Side-chain replacements in a nanobody against an actinomycete carboxylesterase

The target is pimeloyl-ACP methyl ester carboxylesterase from Actinomycetes: MATYVLVHGSWGGGWIWGRVRPALEAAGHRVLAPSLTGLGDRHHLAGPGVGLGTHVQDIARLLEWEEIDDAVLVGHSYGGMVVTGVSAVAGARISRVVYVDAFVPRAGQSAFDILSWLREAFVPSDGGPSWAVAPMDFAALGVTDPADLDWLAARATPQSRLTHEEPVGPGVEEALSSIPVTYLHCTGQPHFDDVAADAARRGFRVVALDGCGHMAIVTDPGRLVAELLSPA

The starting nanobody, numbered sequentially along its chain, is: QVQLQESGGGLVQAGGSLRLSCAASGSINSKHVMGWYRQAPGKEREFVAAINWVGYTDYADSVKGRFTISRDNAKNTVYLQMNSLKPEDTAVYYCAVRGLWSPEPDYWGQGTQVTVSS

Predicted starting complex, target first:
């Protein structure tokens, strides 16, 4: 029995793991899929001051207060920023880290430093607060089923721009070098190709999910579950 | 169809300045990103600067503090003010337009030569 802690990406929430979590639980595992502050079922806490540091604390405190000492910590997309930061402050509670088509920052990098084109893509909704970045068009991330597009659109909540402006803190490279790391590369979109290539150069185990798009947690949950259940 | 027309290139001494402009015409989504790329002889085309319709900008590290991108939304025109030019800035500069969620440009201009002599 393992304890999986599933960390969603931008505009998401614990809800986005709804096709992954039941399969992990059916395999006999404990699964936590929290919503980060200001997102999903915690979106009432949204604000311009909610940044990466807040989200790192969300997960670090979850590990502490749930007394988790052996987490399989999983980060999708922006969630890679969060799990990397958590590794530096709570690494003793983590047995392995799994990146799912996600950011993998070095110390002092923000998400915008890694995918700089996002600086121009991250804009508010027309008429919305300037800090509240509108959800992207999930069709651009490979979601083709209209029911899935409707499902995502109904649940996505705005992302604080600060979460992508703030750099991850010090010590993250050292922390990741002492924890087993797997990078799951969704090859269906090119957005994280360079991050996956860098993960390989860093010596992380990189697994290509050929034919899977960035939103595989929704569109190809079985492929993702198979890899999450595989030992490091 | 989008057409991009660059102007303002030329020869300049090191330490000098140039201002490039690029007018976009055709069927352009109002929520698009305009930018500049450059290609020096024997090198790959590289990103220089980008700006969206709201005014958010991004710059390559090699040009930060020296180059400034701006845009006139009414004219669909982007400008690149290049100050403190160095010989290594010598390149063909390309105007580009990309969709908001596309990491790479959809449309390219013909390019304008910038040459910085020492």
């Amino acid at each position: 029995m393992a304890t999986y802690v599933l960390v969603h990406g931008s505009w998401g929430g614990g809800w986005i793991w709804g096709r992954v979590r039941p399969a992990l639980e059916a395999a006999g595992h404990r699964v936590l899929a929290p919503s980060l502050t200001g997102l999903g079922d915690r979106h009432h806490l949204a604000g311009p001051g909610v940044g990466l540091g807040t989200h790192v604390q969300d997960i670090a405190r979850l590990l502490e207060w749930e007394e988790i000492d052996d987490a399989v910590l999983v980060g999708h997309s922006y969630g890679g920023m969060v799990v990397t930061g958590v590794s530096a402050v709570a690494g003793a509670r983590i047995s392995r880290v799994v990146y799912v088509d996600a950011f993998v920052p070095r110390a002092g990098q923000s998400a915008f430093d890694i995918l700089s084109w996002l600086r121009e893509a991250f804009v508010p909704s027309d008429g919305g607060p300037s800090w509240a970045v509108a959800p992207m068009d999930f069709a651009a991330l490979g979601v083709t089923d209209p029911a899935d597009l409707d499902w995502l659109a109904a649940r996505a909540t705005p992302q604080s721009r600060l979460t992508h402006e703030e750099p991850v803190g010090p010590g993250v490279e050292e922390a990741l070098s002492s924890i087993p790391v797997t990078y799951l590369h969704c090859t269906g979109q090119p957005h994280f190709d360079d991050v996956a290539a860098d993960a390989a150069r860093r010596g992380f185990r990189v697994v290509a999910l050929d034919g899977c798009g960035h939103m595989a947690i929704v569109t190809d949950p079985g492929r993702l579950v198979a890899e999450l259940l595989s030992p490091a | 169809q989008v057409q991009l027309q660059e102007s303002g290139g030329g020869l300049v001494q090191a330490g000098g300045s140039l201002r490039l402009s690029c007018a976009a015409s055709g069927s352009i989504n109002s929520k698009h990103v305009m930018g500049w790329y450059r290609q020096a002889p024997g090198k790959e085309r590289e990103f220089v600067a980008a700006i969206n319709w709201v005014g958010y900008t991004d710059y390559a590290d090699s040009v930060k503090g020296r180059f400034t991108i701006s845009r006139d939304n009414a004219k669909n025109t982007v400008y690149l003010q290049m100050n403190s030019l160095k010989p290594e800035d010598t390149a063909v500069y390309y105007c580009a337009v990309r969709g908001l969620w596309s990491p790479e440009p959809d449309y390219w201009g013909q390019g304008t030569q910038v040459t910085v002599s020492s």

All structures and binding outcomes here are computed predictions, not measurements.

Is the variant D58->N + E104->I predicted to bind more tightly or more loosely than the starting nanobody, the first reference?

Result: More tightly, in the prediction. In CDR2, D58 forms a salt bridge with target R119 but lies near the like charge of target E120. Neutral N58 instead hydrogen-bonds to both and to target S116, probably helped by an amide's ability to donate as well as accept. In CDR3, E104 has no lasting contact, while I104 grazes target P190. Credit cannot be divided here, and both replacements enter the reference.

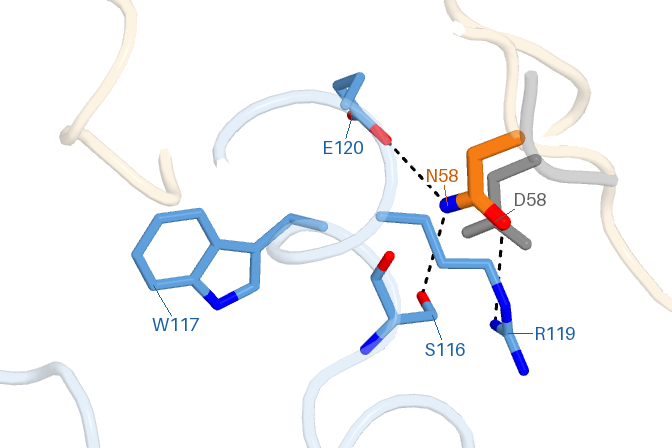
D58->N beside target S116, W117, R119 and E120, with the old side chain gray, the new one orange and target residues blue. Only one of the repeated predictions is pictured each time, with dashes for its possible hydrogen bonds; the text follows the consensus of the predictions, so the two can differ.

Is L100->F expected to gain or lose affinity relative to the reference?

Result: It is predicted to lose a great deal. L100, in CDR3, rests against A121 on a target helix. With phenylalanine, no reliable complex is modelled, so new contacts cannot be read. A rigid ring may fit poorly where leucine sits. L100 stays.

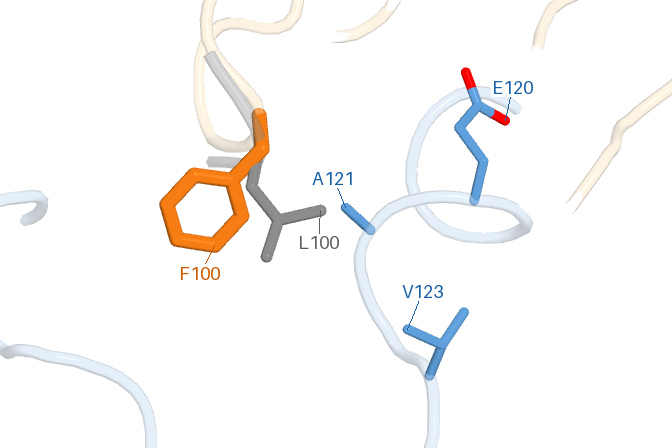
L100->F near target E120, A121 and V123.

Is L100->F + P103->I likely to harm binding?

Result: Yes, the predicted harm is large. P103, also in CDR3, lies against target W117 and H191, and proline may help hold the loop's shape. The variant has no dependable binding arrangement. Since F100 alone is already damaging, the effect of I103 is unknown, and neither is kept.

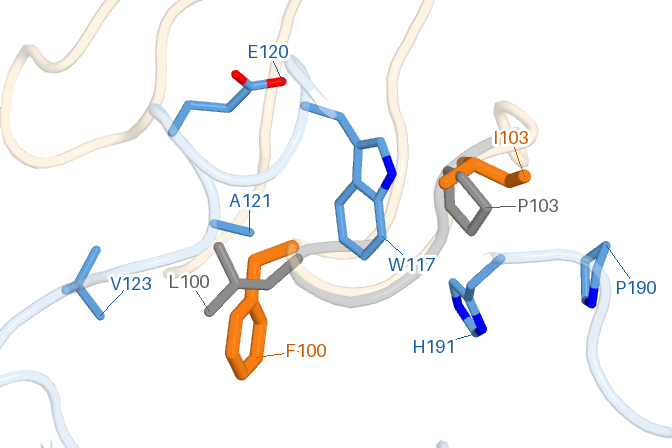
L100->F + P103->I with target W117, A121, P190 and H191.

Does N58->L make modelled binding tighter or looser?

Result: Far looser, with the nanobody's placement left uncertain. N58 hydrogen-bonds to target S116, R119 and E120. Leucine is similar in size but its side chain makes no hydrogen bonds, suggesting that filling this polar spot is not enough. The reference keeps N58.

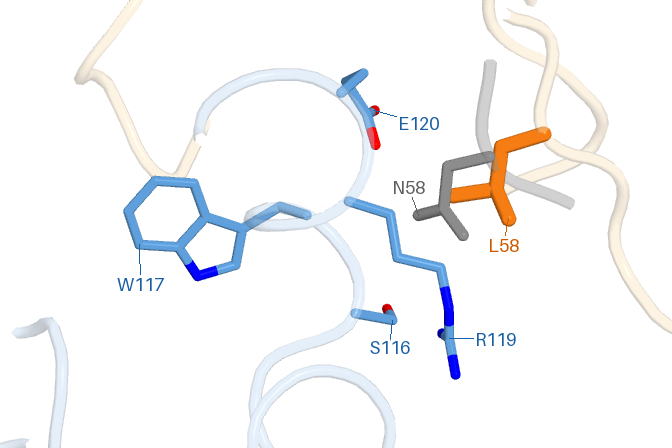
N58->L beside target S116, R119 and E120.

Does W53->R + N58->D gain or lose predicted affinity?

Result: It loses heavily in the prediction, which settles on no trustworthy complex. W53, in CDR2, only brushes target V123, whereas N58 has several polar partners. Putting a negative charge back near target E120 could be the trouble, but this pair cannot separate that from the arginine's effect. Both are dropped.

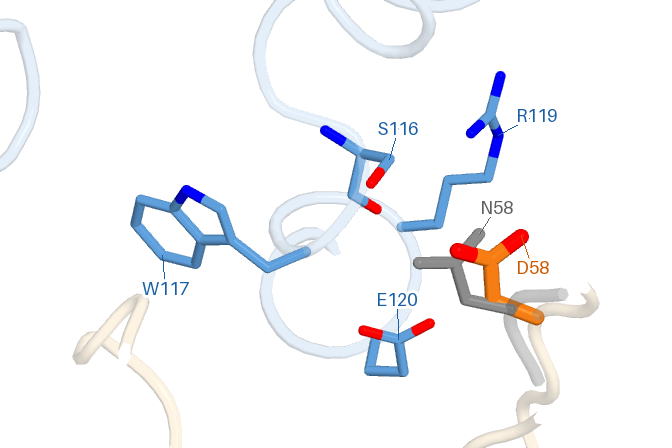
The N58->D replacement with target S116, R119 and E120.

Is V33->R likely to be harmful?

Result: Yes, it is predicted to be very harmful. V33, in CDR1, nestles against target E120. Arginine might seem a natural partner for glutamate, yet the variant cannot be placed with confidence. Binder R98 already pairs with E120, and a long side chain may not fit in valine's space. V33 remains.

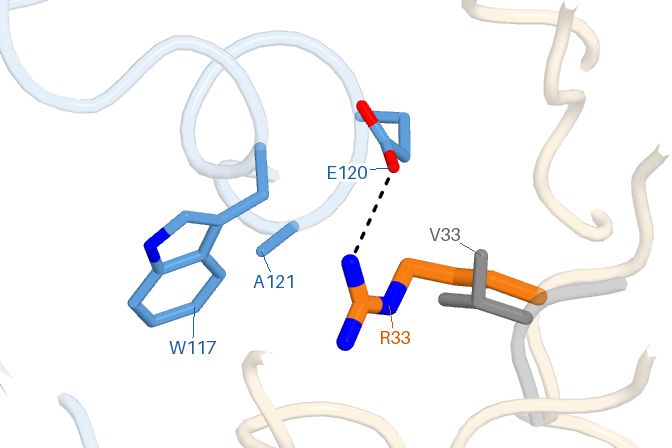
V33->R near target W117, E120 and A121.

Should N52->I bind more tightly or more loosely than the reference?

Result: Much more loosely, by prediction. N52, in CDR2, hydrogen-bonds to the backbone of target E120. Isoleucine's branched, nonpolar side chain cannot do so, which may explain why no convincing complex emerges. N52 is retained.

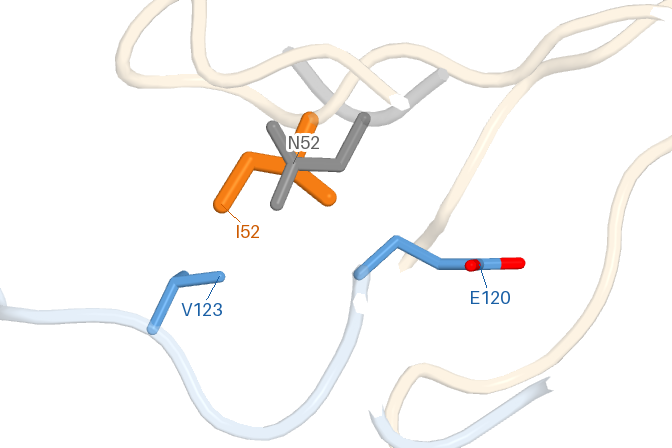
N52->I beside target E120 and V123.

Would G99->D be expected to gain or lose affinity?

Result: It gains predicted affinity. Neither glycine nor aspartate at this CDR3 position touches the target consistently. Elsewhere, binder K64 is no longer near the like charge of target R119, and N58 loses a hydrogen bond to target S116 while keeping the one to its backbone. These shifts do not clearly explain the gain; aspartate may restrain a loop that glycine leaves flexible. D99 joins the reference.

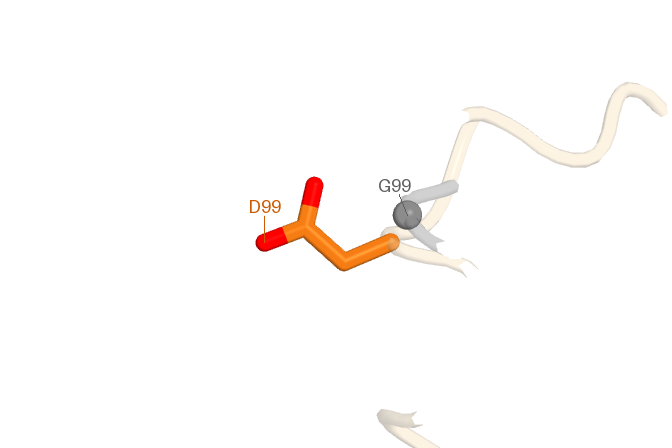
G99->D, with no target residue close enough to be drawn.

Is N58->D, on its own, likely to harm binding?

Result: Yes, severely in the prediction, and the binding arrangement becomes uncertain. N58 hydrogen-bonds to target E120 and the S116 backbone. Aspartate has nearly the same shape, but cannot donate those bonds and would repel E120. The starting nanobody does dock with D58, so the size of the penalty may depend on the other replacements. N58 stays.

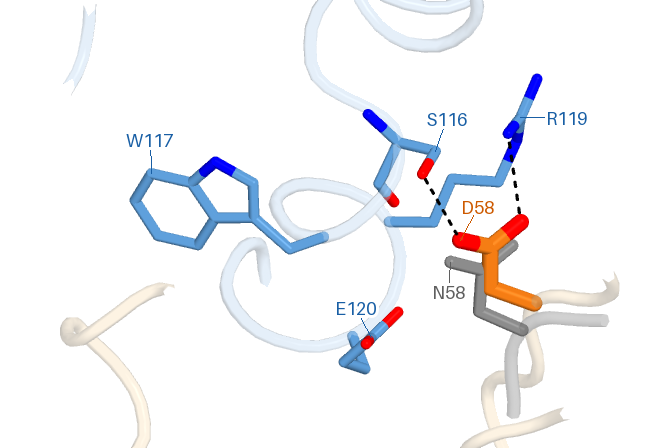
N58->D among target S116, W117, R119 and E120.

Is the V54->R variant modelled as a tighter or a looser binder?

Result: It is modelled as far tighter. V54, in CDR2, makes no persistent contact. R54 reaches a target loop, hydrogen-bonding to the P124 backbone and lying against D126. Its length and hydrogen-bond donors seem to extend the interface, and its positive charge should suit the nearby aspartate, although no salt bridge is seen. R54 is carried forward.

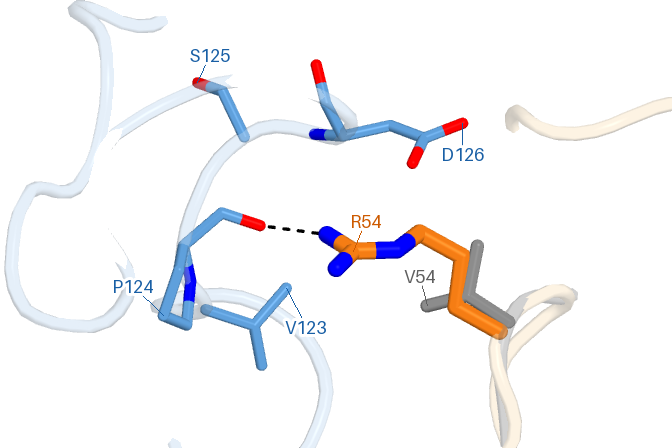
V54->R beside target V123, P124, S125 and D126.

Does D106->A bring a gain or a loss of predicted affinity?

Result: Neither; the prediction is about the same. This CDR3 position has no regular target partner as aspartate or alanine, consistent with its charge mattering little to the interface. The reference keeps D106.

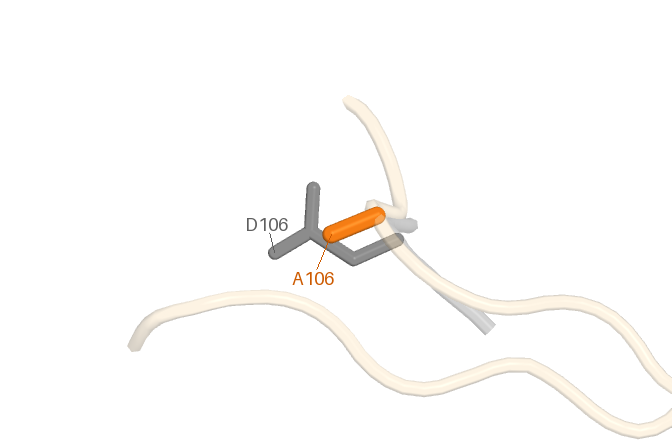
D106->A, with no target residue within drawing range.

Is W101->G likely to be harmful to binding?

Result: Yes, a large loss is predicted. W101, in CDR3, fits against target W11, W117, L118, A121, F122 and M136, a broad hydrophobic patch. Glycine keeps only the hydrogen bond from its own backbone to target H191. Contacts gained elsewhere, including a salt bridge from binder R54 to target D126, apparently cannot make up for the missing ring. W101 stays.

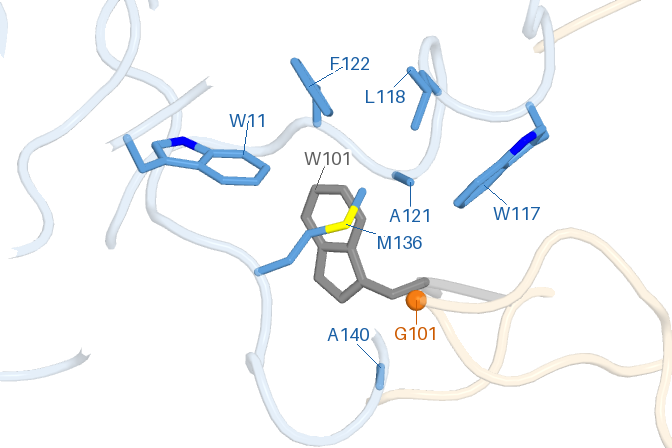
W101->G with target W11, W117, L118, A121, F122 and M136.

Does A50->N tighten or loosen the modelled binding?

Result: It loosens it greatly in the model. A50, in CDR2, sits against target E120, and N50 forms a hydrogen bond to that residue. However, binder N58 loses its own bond to E120 and its contact with target R119. The larger side chain seems to disturb a better arrangement, so an added hydrogen bond need not be a net gain. A50 is kept.

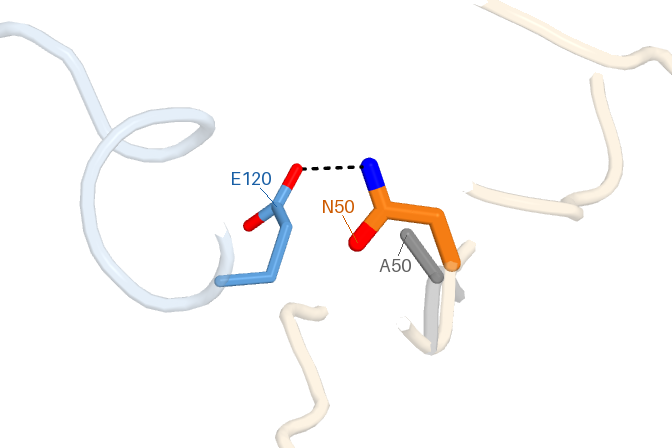
A50->N next to target E120.

Is R54->Y + N58->S expected to gain or lose affinity?

Result: It is expected to lose substantially. Y54 leans on target V123, giving up arginine's contacts with P124 and D126. S58 still touches target R119 and hydrogen-bonds to E120, but no longer reaches S116. Binder Y56, R98 and I104 also shed contacts. Either replacement, or both, could be responsible, and neither is adopted.

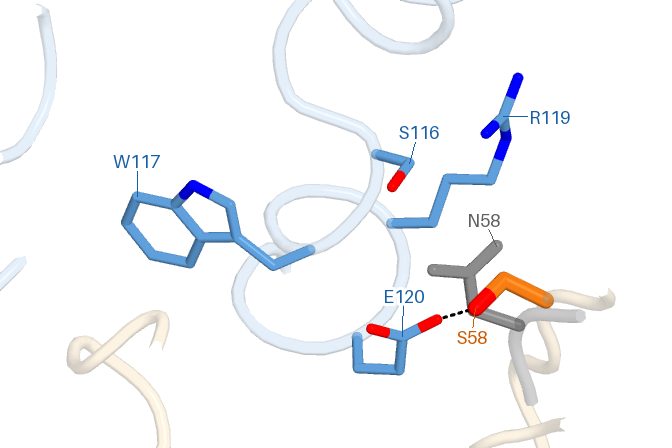
The N58->S replacement near target S116, R119 and E120.

Is W101->F likely to harm binding?

Result: Yes, the predicted damage is large. F101 keeps the backbone hydrogen bond to target H191 and touches M136 and D137, but loses W11, W117, L118, A121 and F122. As with glycine, the likely cause is lost hydrophobic coverage: a single ring seems unable to stand in for tryptophan's two. The reference is unchanged.

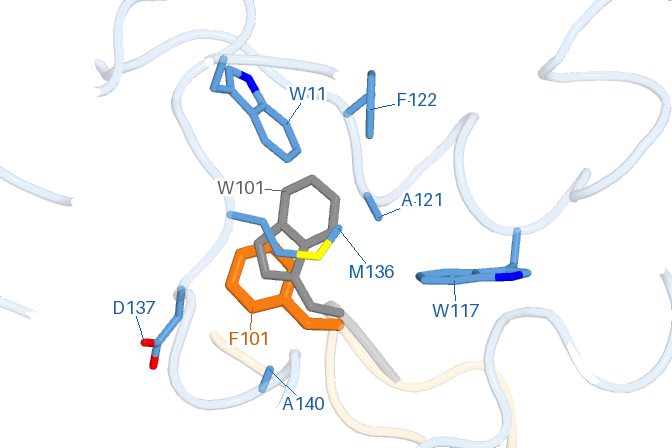
W101->F with target W11, W117, F122, M136 and D137.

The best design overall carries V54->R + D58->N + G99->D + E104->I. It has a confidently modelled interface and is predicted to bind far better than the starting nanobody.

Its sequence is: QVQLQESGGGLVQAGGSLRLSCAASGSINSKHVMGWYRQAPGKEREFVAAINWRGYTNYADSVKGRFTISRDNAKNTVYLQMNSLKPEDTAVYYCAVRDLWSPIPDYWGQGTQVTVSS

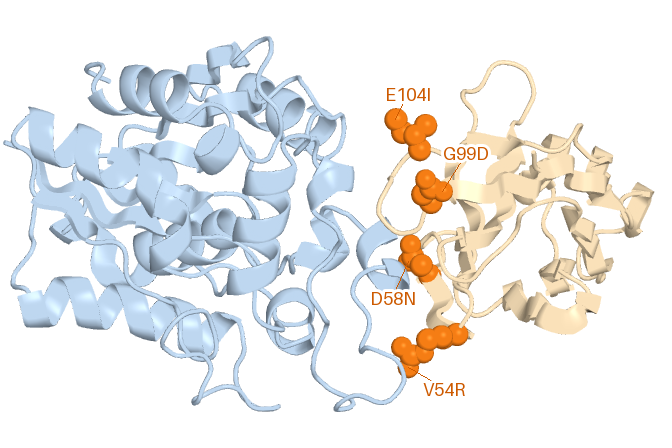
The whole final complex, with the target pale blue, the binder pale orange and side chains that differ from the start as orange spheres.

The predictions favor a binder that surrounds target E120 and covers the neighbouring hydrophobic patch. Around E120, they favor small side chains at binder positions 33 and 50, and neutral amides at 52 and 58 that bond to the target helix. Binder R98 supplies the salt bridge and Y56 lies along target E120, V123 and P124, though neither is tested by replacement.

In CDR3, the models prefer tryptophan at 101 for the patch and leucine over phenylalanine at 100 against target A121. P103 and I104 add contacts whose separate worth is unknown. Aspartate at 99 helps for unclear reasons, while 106 tolerates alanine. In CDR2, long, positively charged R54 is favored for reaching target P124 and D126.

The predictions argue against shrinking W101, enlarging V33 or A50, replacing either interface asparagine with a hydrophobic residue, and putting a negative charge at 58 beside target E120.